The target is a response regulatory domain-containing protein from Terriglobia.

Target sequence: MRSGSQDDNPATILAVDDDRAVLSLLEQVLQEAGYRVLAADGGWNAVKEFESSREPVELLLTDVIMPDLTGPVLAERLRARKPDLRVLFISGFHDADLVQRFVTRRGFTLLPKPFTVEALLRVVQEALQPVKS

Starting nanobody binder, numbered sequentially along the chain: QVQLVETGGGSVQAGDSLTLSCAASERIESFIVIGWYRQVPGKEREPVAALDLIELETNYADSVEGRFTISRDNAKNTMYLRMSSLKPEDTAVYYCAATKISRGGRKYKYWGQGTQVTVSS

Predicted complex (target, then binder):
């Protein structure tokens, strides 16, 4: 049991986006793909979901720009609690340059909006691949 | 509307230290950049120090590097500028400034009213 989930399938994903339509789509697609999904409509609600989760969260899937807490700051706060937490950023059309520089320097994966279901599932699956020790 | 309020300015002697505070009406972490500018009468406002909350980095003007330190207390929604080894040329009005970006990508910049720092030789 050396992947992020110790309880077998499914992996638990915390999906965070203050756009309710995007959040609903993420939740639906990922649940249909067999993941356990915690959904949060903002950065502070994501912190609450993470802290109250019965299962370890293996992947943070977060928008970069949210009114209450940026995605990068959210990721830093959660990784302080769980250093092996995997992170995948979703970027909107106007913030791509800012996110791209951060993603490139930090090595995080970026999923640009708009995205296809196929692209979402591929990058999530790749983000959950076991990390070589 | 975001409000930024500076405190901690005053008159000190060269070589002294002084700490400025910027109290924000919302969490520091909601900004993409927050930091300090200063302005000498008759000159343009210049950047002093900034906390970049996308890059998660601090940046300082060359003239203050090694003497000034930016920090924050997230629980108090407050950012600080610790100024040490002050020089007469540090005399200025110091402004807190912060930038937010909306989900549509539009940037909004907010300013405090400023606090005077005067350094006597």
């Amino acid at each position: 049991m050396r992947s992020g989930s110790q309880d077998d399938n499914p992996a638990t994903i915390l999906a965070v986006d203050d756009d309710r339509a995007v959040l609903s789509l993420l939740e639906q697609v990922l649940q249909e793909a067999g993941y356990r999904v915690l959904a949060a409509d903002g950065g502070w609600n994501a912190v609450k979901e993470f802290e109250s989760s019965r299962e370890p969260v293996e992947l943070l899937l977060t928008d970069v720009i949210m009114p209450d807490l940026t995605g990068p700051v959210l990721a830093e706060r959660l990784r302080a609690r769980k250093p092996d937490l995997r992170v995948l950023f979703i970027s909107g059309f106007h913030d791509a340059d800012l996110v791209q520089r951060f993603v490139t320097r930090r090595g995080f994966t970026l999923l640009p909006k708009p995205f296809t279901v196929e692209a979402l599932l591929r990058v999530v699956q790749e983000a959950l691949q076991p990390v070589k020790s | 509307q975001v409000q930024l309020v500076e405190t901690g300015g005053g008159s000190v002697q060269a070589g002294d230290s002084l700490t400025l505070s910027c109290a924000a009406s919302e969490r520091i972490e909601s900004f993409i950049v927050i930091g300090w500018y200063r302005q000498v009468p008759g000159k343009e406002r210049e950047p002093v120090a900034a906390l970049d909350l996308i890059e998660l980095e601090t940046n300082y003007a060359d003239s203050v590097e090694g003497r000034f330190t930016i920090s924050r207390d997230n629980a108090k929604n407050t950012m600080y500028l610790r100024m040490s080894s002050l020089k007469p040329e540090d005399t200025a009005v110091y402004y807190c400034a912060a930038t937010k970006i909306s989900r549509g990508g539009r940037k909004y910049k907010y300013w405090g009213q400023g606090t005077q720092v005067t350094v006597s030789s």

All structures and binding effects described here are computed predictions, not experimental measurements.

## Round 1: E29M/E55H

The first round examined E29M/E55H, and predicted binding fell sharply. In the starting design, the binder's E29 in CDR1 lay against target W44, L69 and V73 and formed a salt bridge with R77, while its E55 in CDR2 paired with target R101. With both negative charges removed, the binder could not be placed reliably. The starting design remained the template, the best design so far and the basis for new replacements.

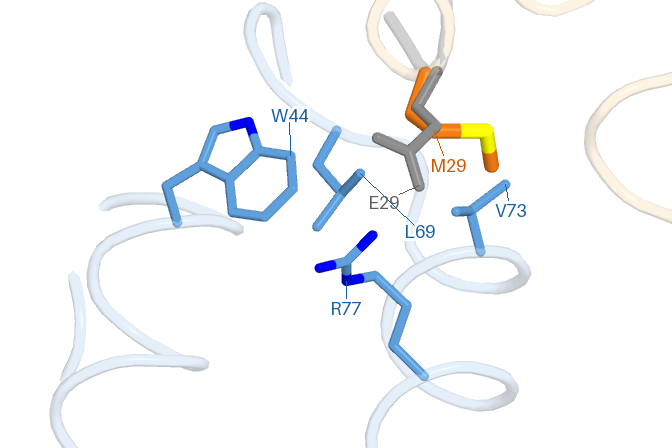
E29M overlaid on the template's pose, with the old side chain gray, the new one orange, and target W44, L69, V73 and R77 blue. These views use one predicted model apiece and draw its polar contacts as dashes; only those that persist from model to model count as bonds in the text.

## Round 2: I54L/R103K

With I54L/R103K in place, the binder was predicted to underperform the template. In CDR2, I54 had touched target I65 and T70, whereas leucine met T70, P72 and L98. In CDR3, K103 kept arginine's salt bridge to target D18 and added D63, though near the like-charged K113. Meanwhile, binder L53 and K100 lost their hydrogen bonds to target T70 and P67, which may have outweighed that addition.

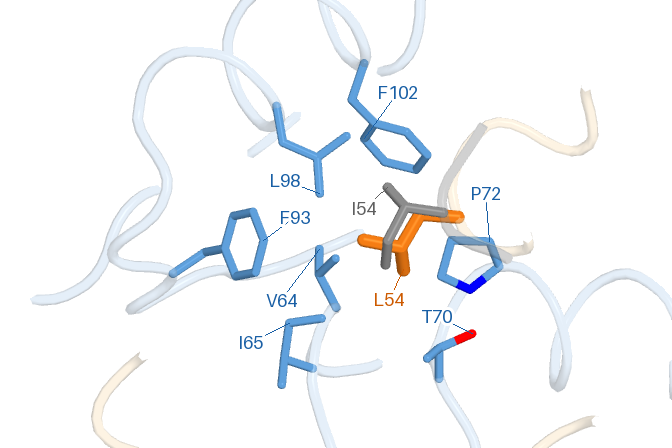
I54L among target I65, T70, P72 and L98.

## Round 3: L53K/R103K

Variant L53K/R103K showed a large loss in computed affinity. The binder's L53 in CDR2 had rested on target V73 and made a backbone hydrogen bond to T70. No dependable binding mode emerged, perhaps because lysine brought a charge to that hydrophobic contact, although the change opposite target D18 could also have contributed.

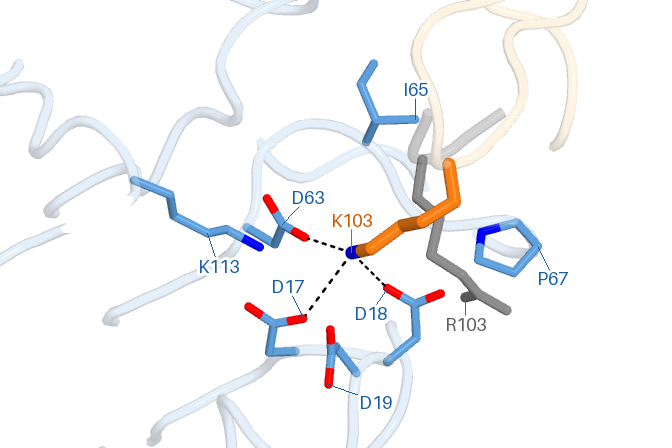
R103K near target D18, D63 and K113.

## Round 4: L53K/L56V

Next came L53K/L56V, which greatly diminished modelled binding and left the binder's placement uncertain. Valine shortened a CDR2 side chain that had reached target E76 and F102. Two heavy losses now shared L53K, making it the likelier cause, though it was never tested alone.

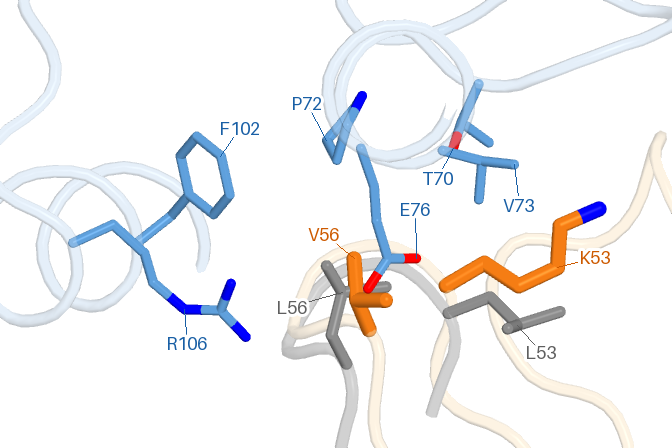
L53K/L56V beside target T70, V73, E76 and F102.

## Round 5: L53F/E55R

Carrying L53F/E55R, the binder outperformed the template in the predictions and replaced it. F53 preserved the backbone hydrogen bond to target T70 and offered V73 a larger hydrophobic surface. R55 gave up the salt bridge to target R101, but lay against L98 and made a backbone hydrogen bond with R105. Arginine's long nonpolar stem may suit that spot, though either replacement could explain the gain.

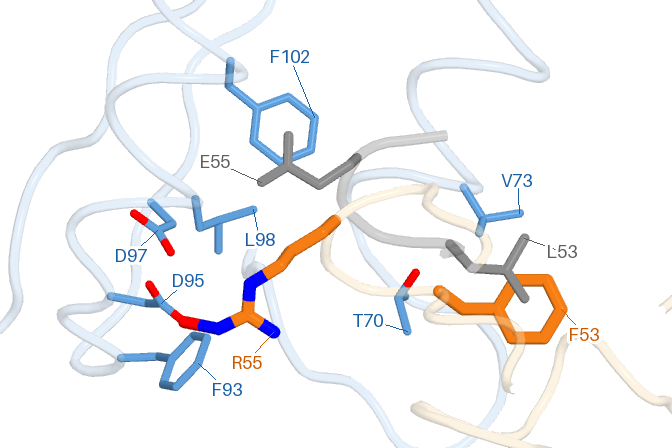
L53F/E55R with target T70, V73, L98 and F102.

## Round 6: L56V/S102E

This round examined L56V/S102E, and predicted binding was essentially unaffected. V56 kept target P72 and E76, exchanged V73 for F102, and added a backbone hydrogen bond with R105, possibly an even trade. At binder position 102 in CDR3, neither serine nor glutamate engaged the target consistently. The replacements were not kept.

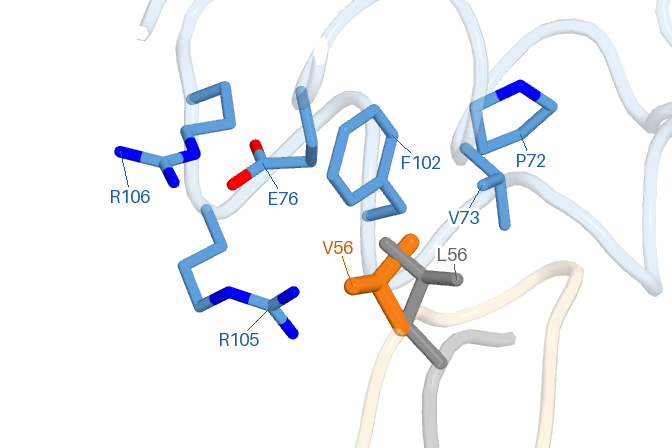
L56V facing target P72, V73, E76, F102 and R105.

## Round 7: E29F/S30D

With E29F/S30D, the modelled binder fell far behind the template and found no convincing orientation. Phenylalanine could not reproduce E29's salt bridge to target R77. The binder's neighbouring S30 had only grazed target P67 and D68, so an aspartate there may also have been repelled by D68.

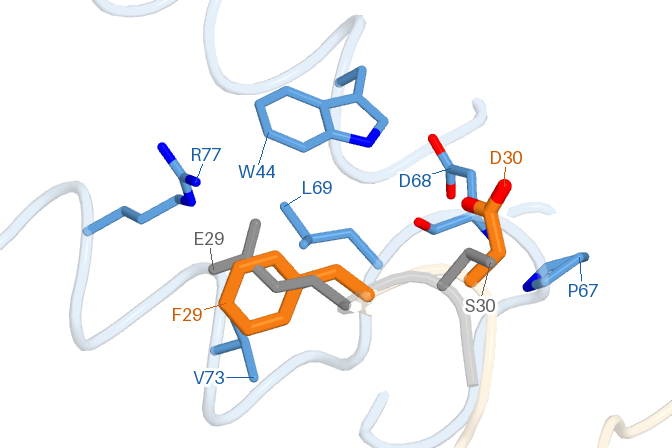
E29F/S30D overlaid on the template's pose, near target W44, D68 and R77.

## Round 8: I101F/R103W

Variant I101F/R103W brought a steep loss in predicted affinity. In CDR3, I101 had leaned on target I65 and R103 had brushed target D18. Neither aromatic replacement held a steady contact, and the binder shifted, suggesting that the two bulky rings fitted poorly.

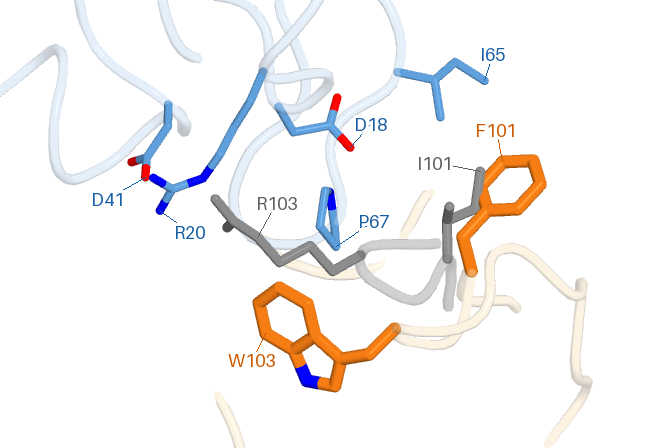
I101F/R103W with target D18, I65 and P67.

## Round 9: L56I/R103K

Here the pair was L56I/R103K, which enhanced predicted binding and entered the template. I56 retained target P72, V73 and E76 while adding F102 and a backbone hydrogen bond with R105. K103 formed salt bridges with target D18 and D63 and a hydrogen bond to the I65 backbone, despite nearby K113. Both sites gained contacts, and the earlier losses involving R103K may have owed more to its partners.

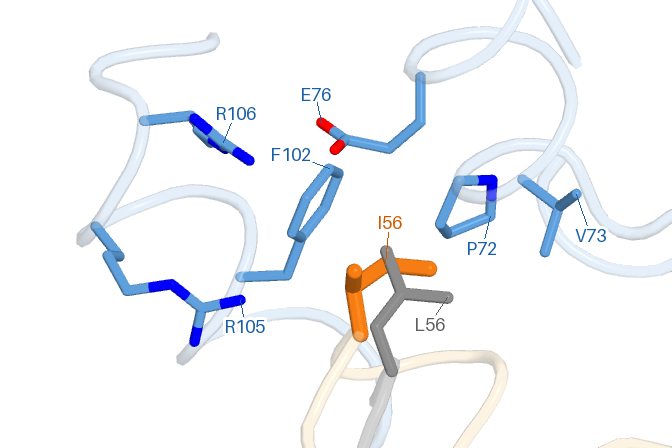
L56I against target P72, V73, E76 and F102.

## Round 10: S30D/G105D

With S30D/G105D in place, the binder was predicted to do far worse than the template. D30 hydrogen-bonded to target W44 but sat against the acidic D68. In CDR3, D105 lost glycine's faint contact with target H94. The binder moved, separating its I56 from target E76 and breaking the salt bridge between its E57 and target R105. Repulsion between acids is one possible cause.

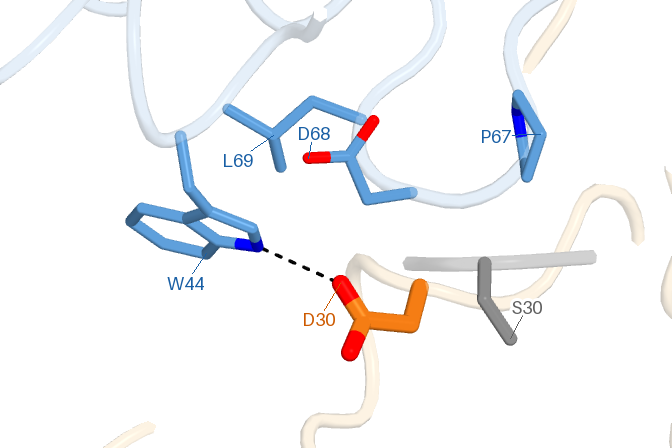
S30D beside target W44, P67 and D68.

## Round 11: F53T/R55E

For F53T/R55E, computed affinity dropped heavily, and no reliable complex emerged. R55E restored a residue the starting design had tolerated, so suspicion falls more on F53T. A small, polar threonine would probably cover target V73 less well than leucine or phenylalanine.

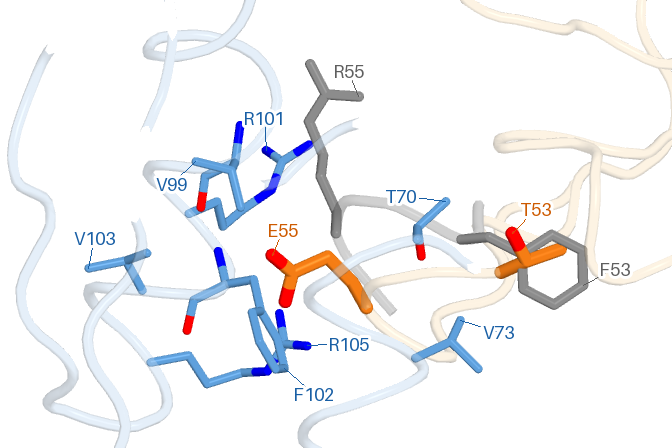
F53T/R55E overlaid on the template's pose, near target T70, V73, R101 and R105.

## Round 12: R27K/I54G

The next pair, R27K/I54G, severely weakened predicted binding and left the arrangement unresolved. The binder's R27 in CDR1 had lain against target W44, and its I54 against target T70, L98 and V99. Glycine removed that hydrophobic side chain and probably loosened CDR2, while lysine may have matched the tryptophan ring less well than arginine's flat tip.

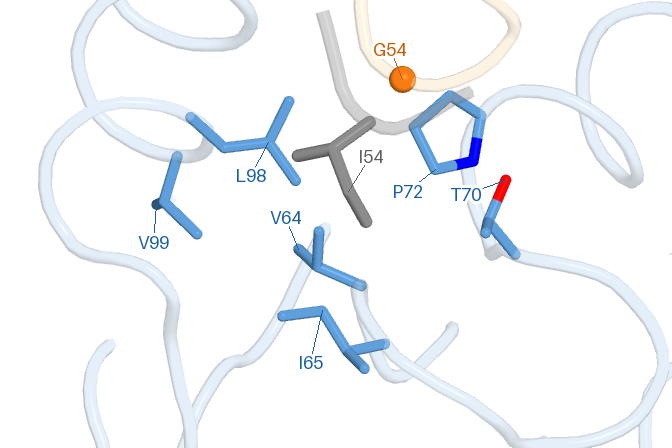
I54G amid target I65, T70, L98 and V99.

## Round 13: I54R/I56L

With I54R/I56L, the binder trailed the template badly in the predictions and could not be positioned with confidence. Earlier templates had accommodated leucine at 56. The likelier problem was R54, which would put a long, charged side chain beside the target's nonpolar L98 and V99.

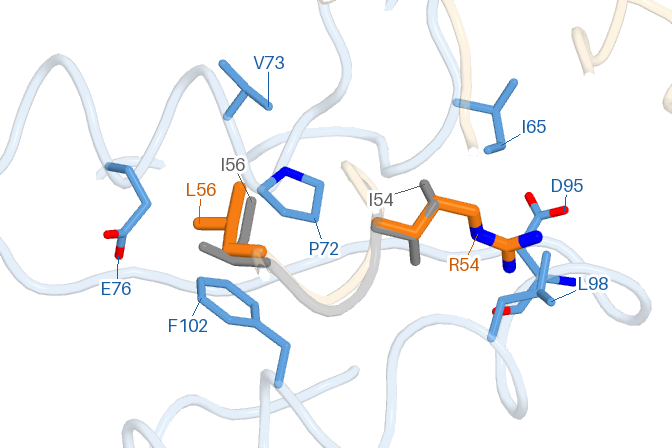
I54R/I56L overlaid on the template's pose, with target I65, P72, L98 and F102.

## Round 14: E29Y/G105S

Variant E29Y/G105S gave a large loss in modelled affinity. Y29 touched target W44, L69 and V73 but lacked the salt bridge to R77, and binder R27 lost its hold on W44. S105 met target H94 and hydrogen-bonded to D95 without rescuing the design. Every variant that removed binder E29 had fared badly, suggesting that its charge mattered more than extra packing.

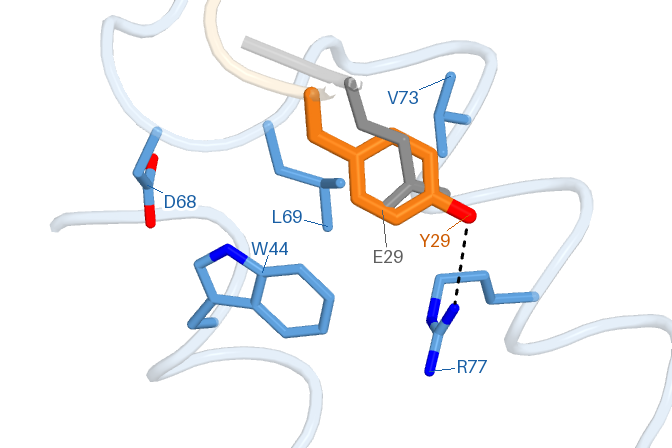
E29Y among target W44, L69, V73 and R77.

## Round 15: I56M/I101A

This round examined I56M/I101A, which improved predicted binding and was carried forward. The flexible M56 kept all of isoleucine's partners, while A101 only skimmed target I65 and P67. Binder I32 now reached target I65, binder K100 hydrogen-bonded to the target's P67 backbone, and binder K107 paired with target D95, although the binder's K103 lost its salt bridges. The smaller alanine may have let the loops settle differently, but its effect was not isolated.

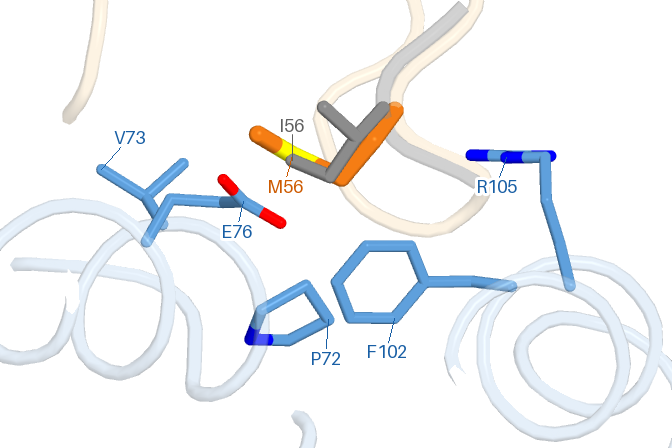
I56M with target P72, V73, E76, F102 and R105.

## Round 16: F31R/R55Y

With F31R/R55Y in place, the binder was predicted to fall well short of the template. In CDR1, F31 had made only light contact with target T70, while binder R55 had engaged target L98 and R105. The variant yielded no trustworthy placement, so the contacts do not reveal which replacement hurt.

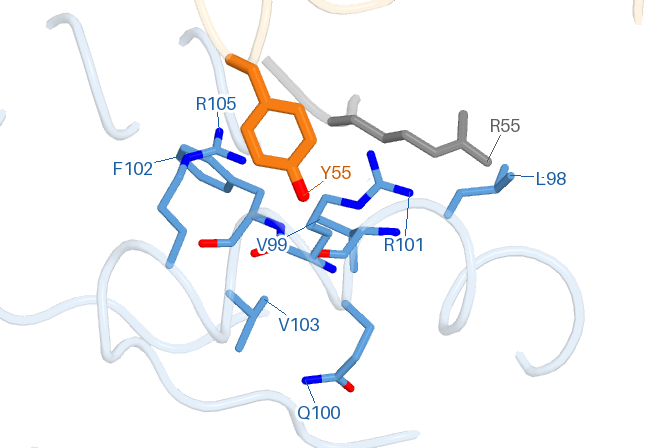
R55Y overlaid on the template's pose, near target L98, R101 and R105.

## What the target wants

The best design came from round 15. It carried L53F/E55R/L56M/I101A/R103K and was predicted to bind far better than the starting nanobody, with a confidently modelled interface.

Final sequence: QVQLVETGGGSVQAGDSLTLSCAASERIESFIVIGWYRQVPGKEREPVAALDFIRMETNYADSVEGRFTISRDNAKNTMYLRMSSLKPEDTAVYYCAATKASKGGRKYKYWGQGTQVTVSS

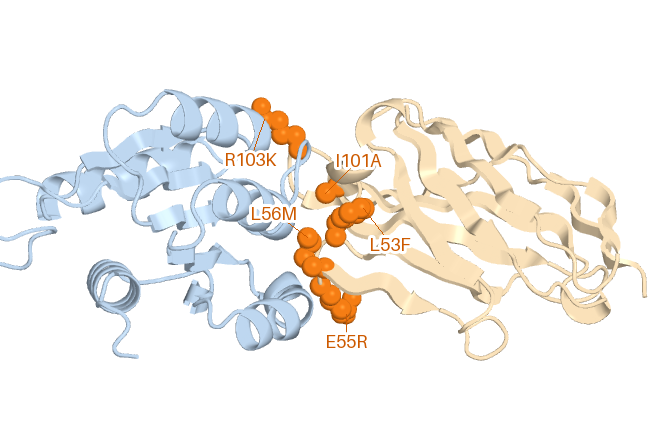
The final complex, with the target pale blue, the binder pale orange and side chains that differ from the start as orange spheres.

Because replacements came in pairs, preferences at single positions remain inferences. The predictions favor a hydrophobic core in CDR2: phenylalanine at 53 against target V73, isoleucine at 54 among target V64, I65, T70, L98 and V99, and methionine or isoleucine at 56 across target P72, V73, E76 and F102.

Around that core, they favor charged side chains with specific partners. Binder E29 pairs with target R77, binder E57 with target R101 and R105, and binder K107 with target D95, while the binder's R27 and R55 lie against target W44 and L98. In CDR3, the favored combination has a small residue at 101 and lysine at 103.

The predictions argue against removing the binder's acid at 29 or adding one at 30, near target D68. They also disfavor lysine or threonine at 53, glycine, arginine or even leucine at 54, and paired aromatic rings at 101 and 103.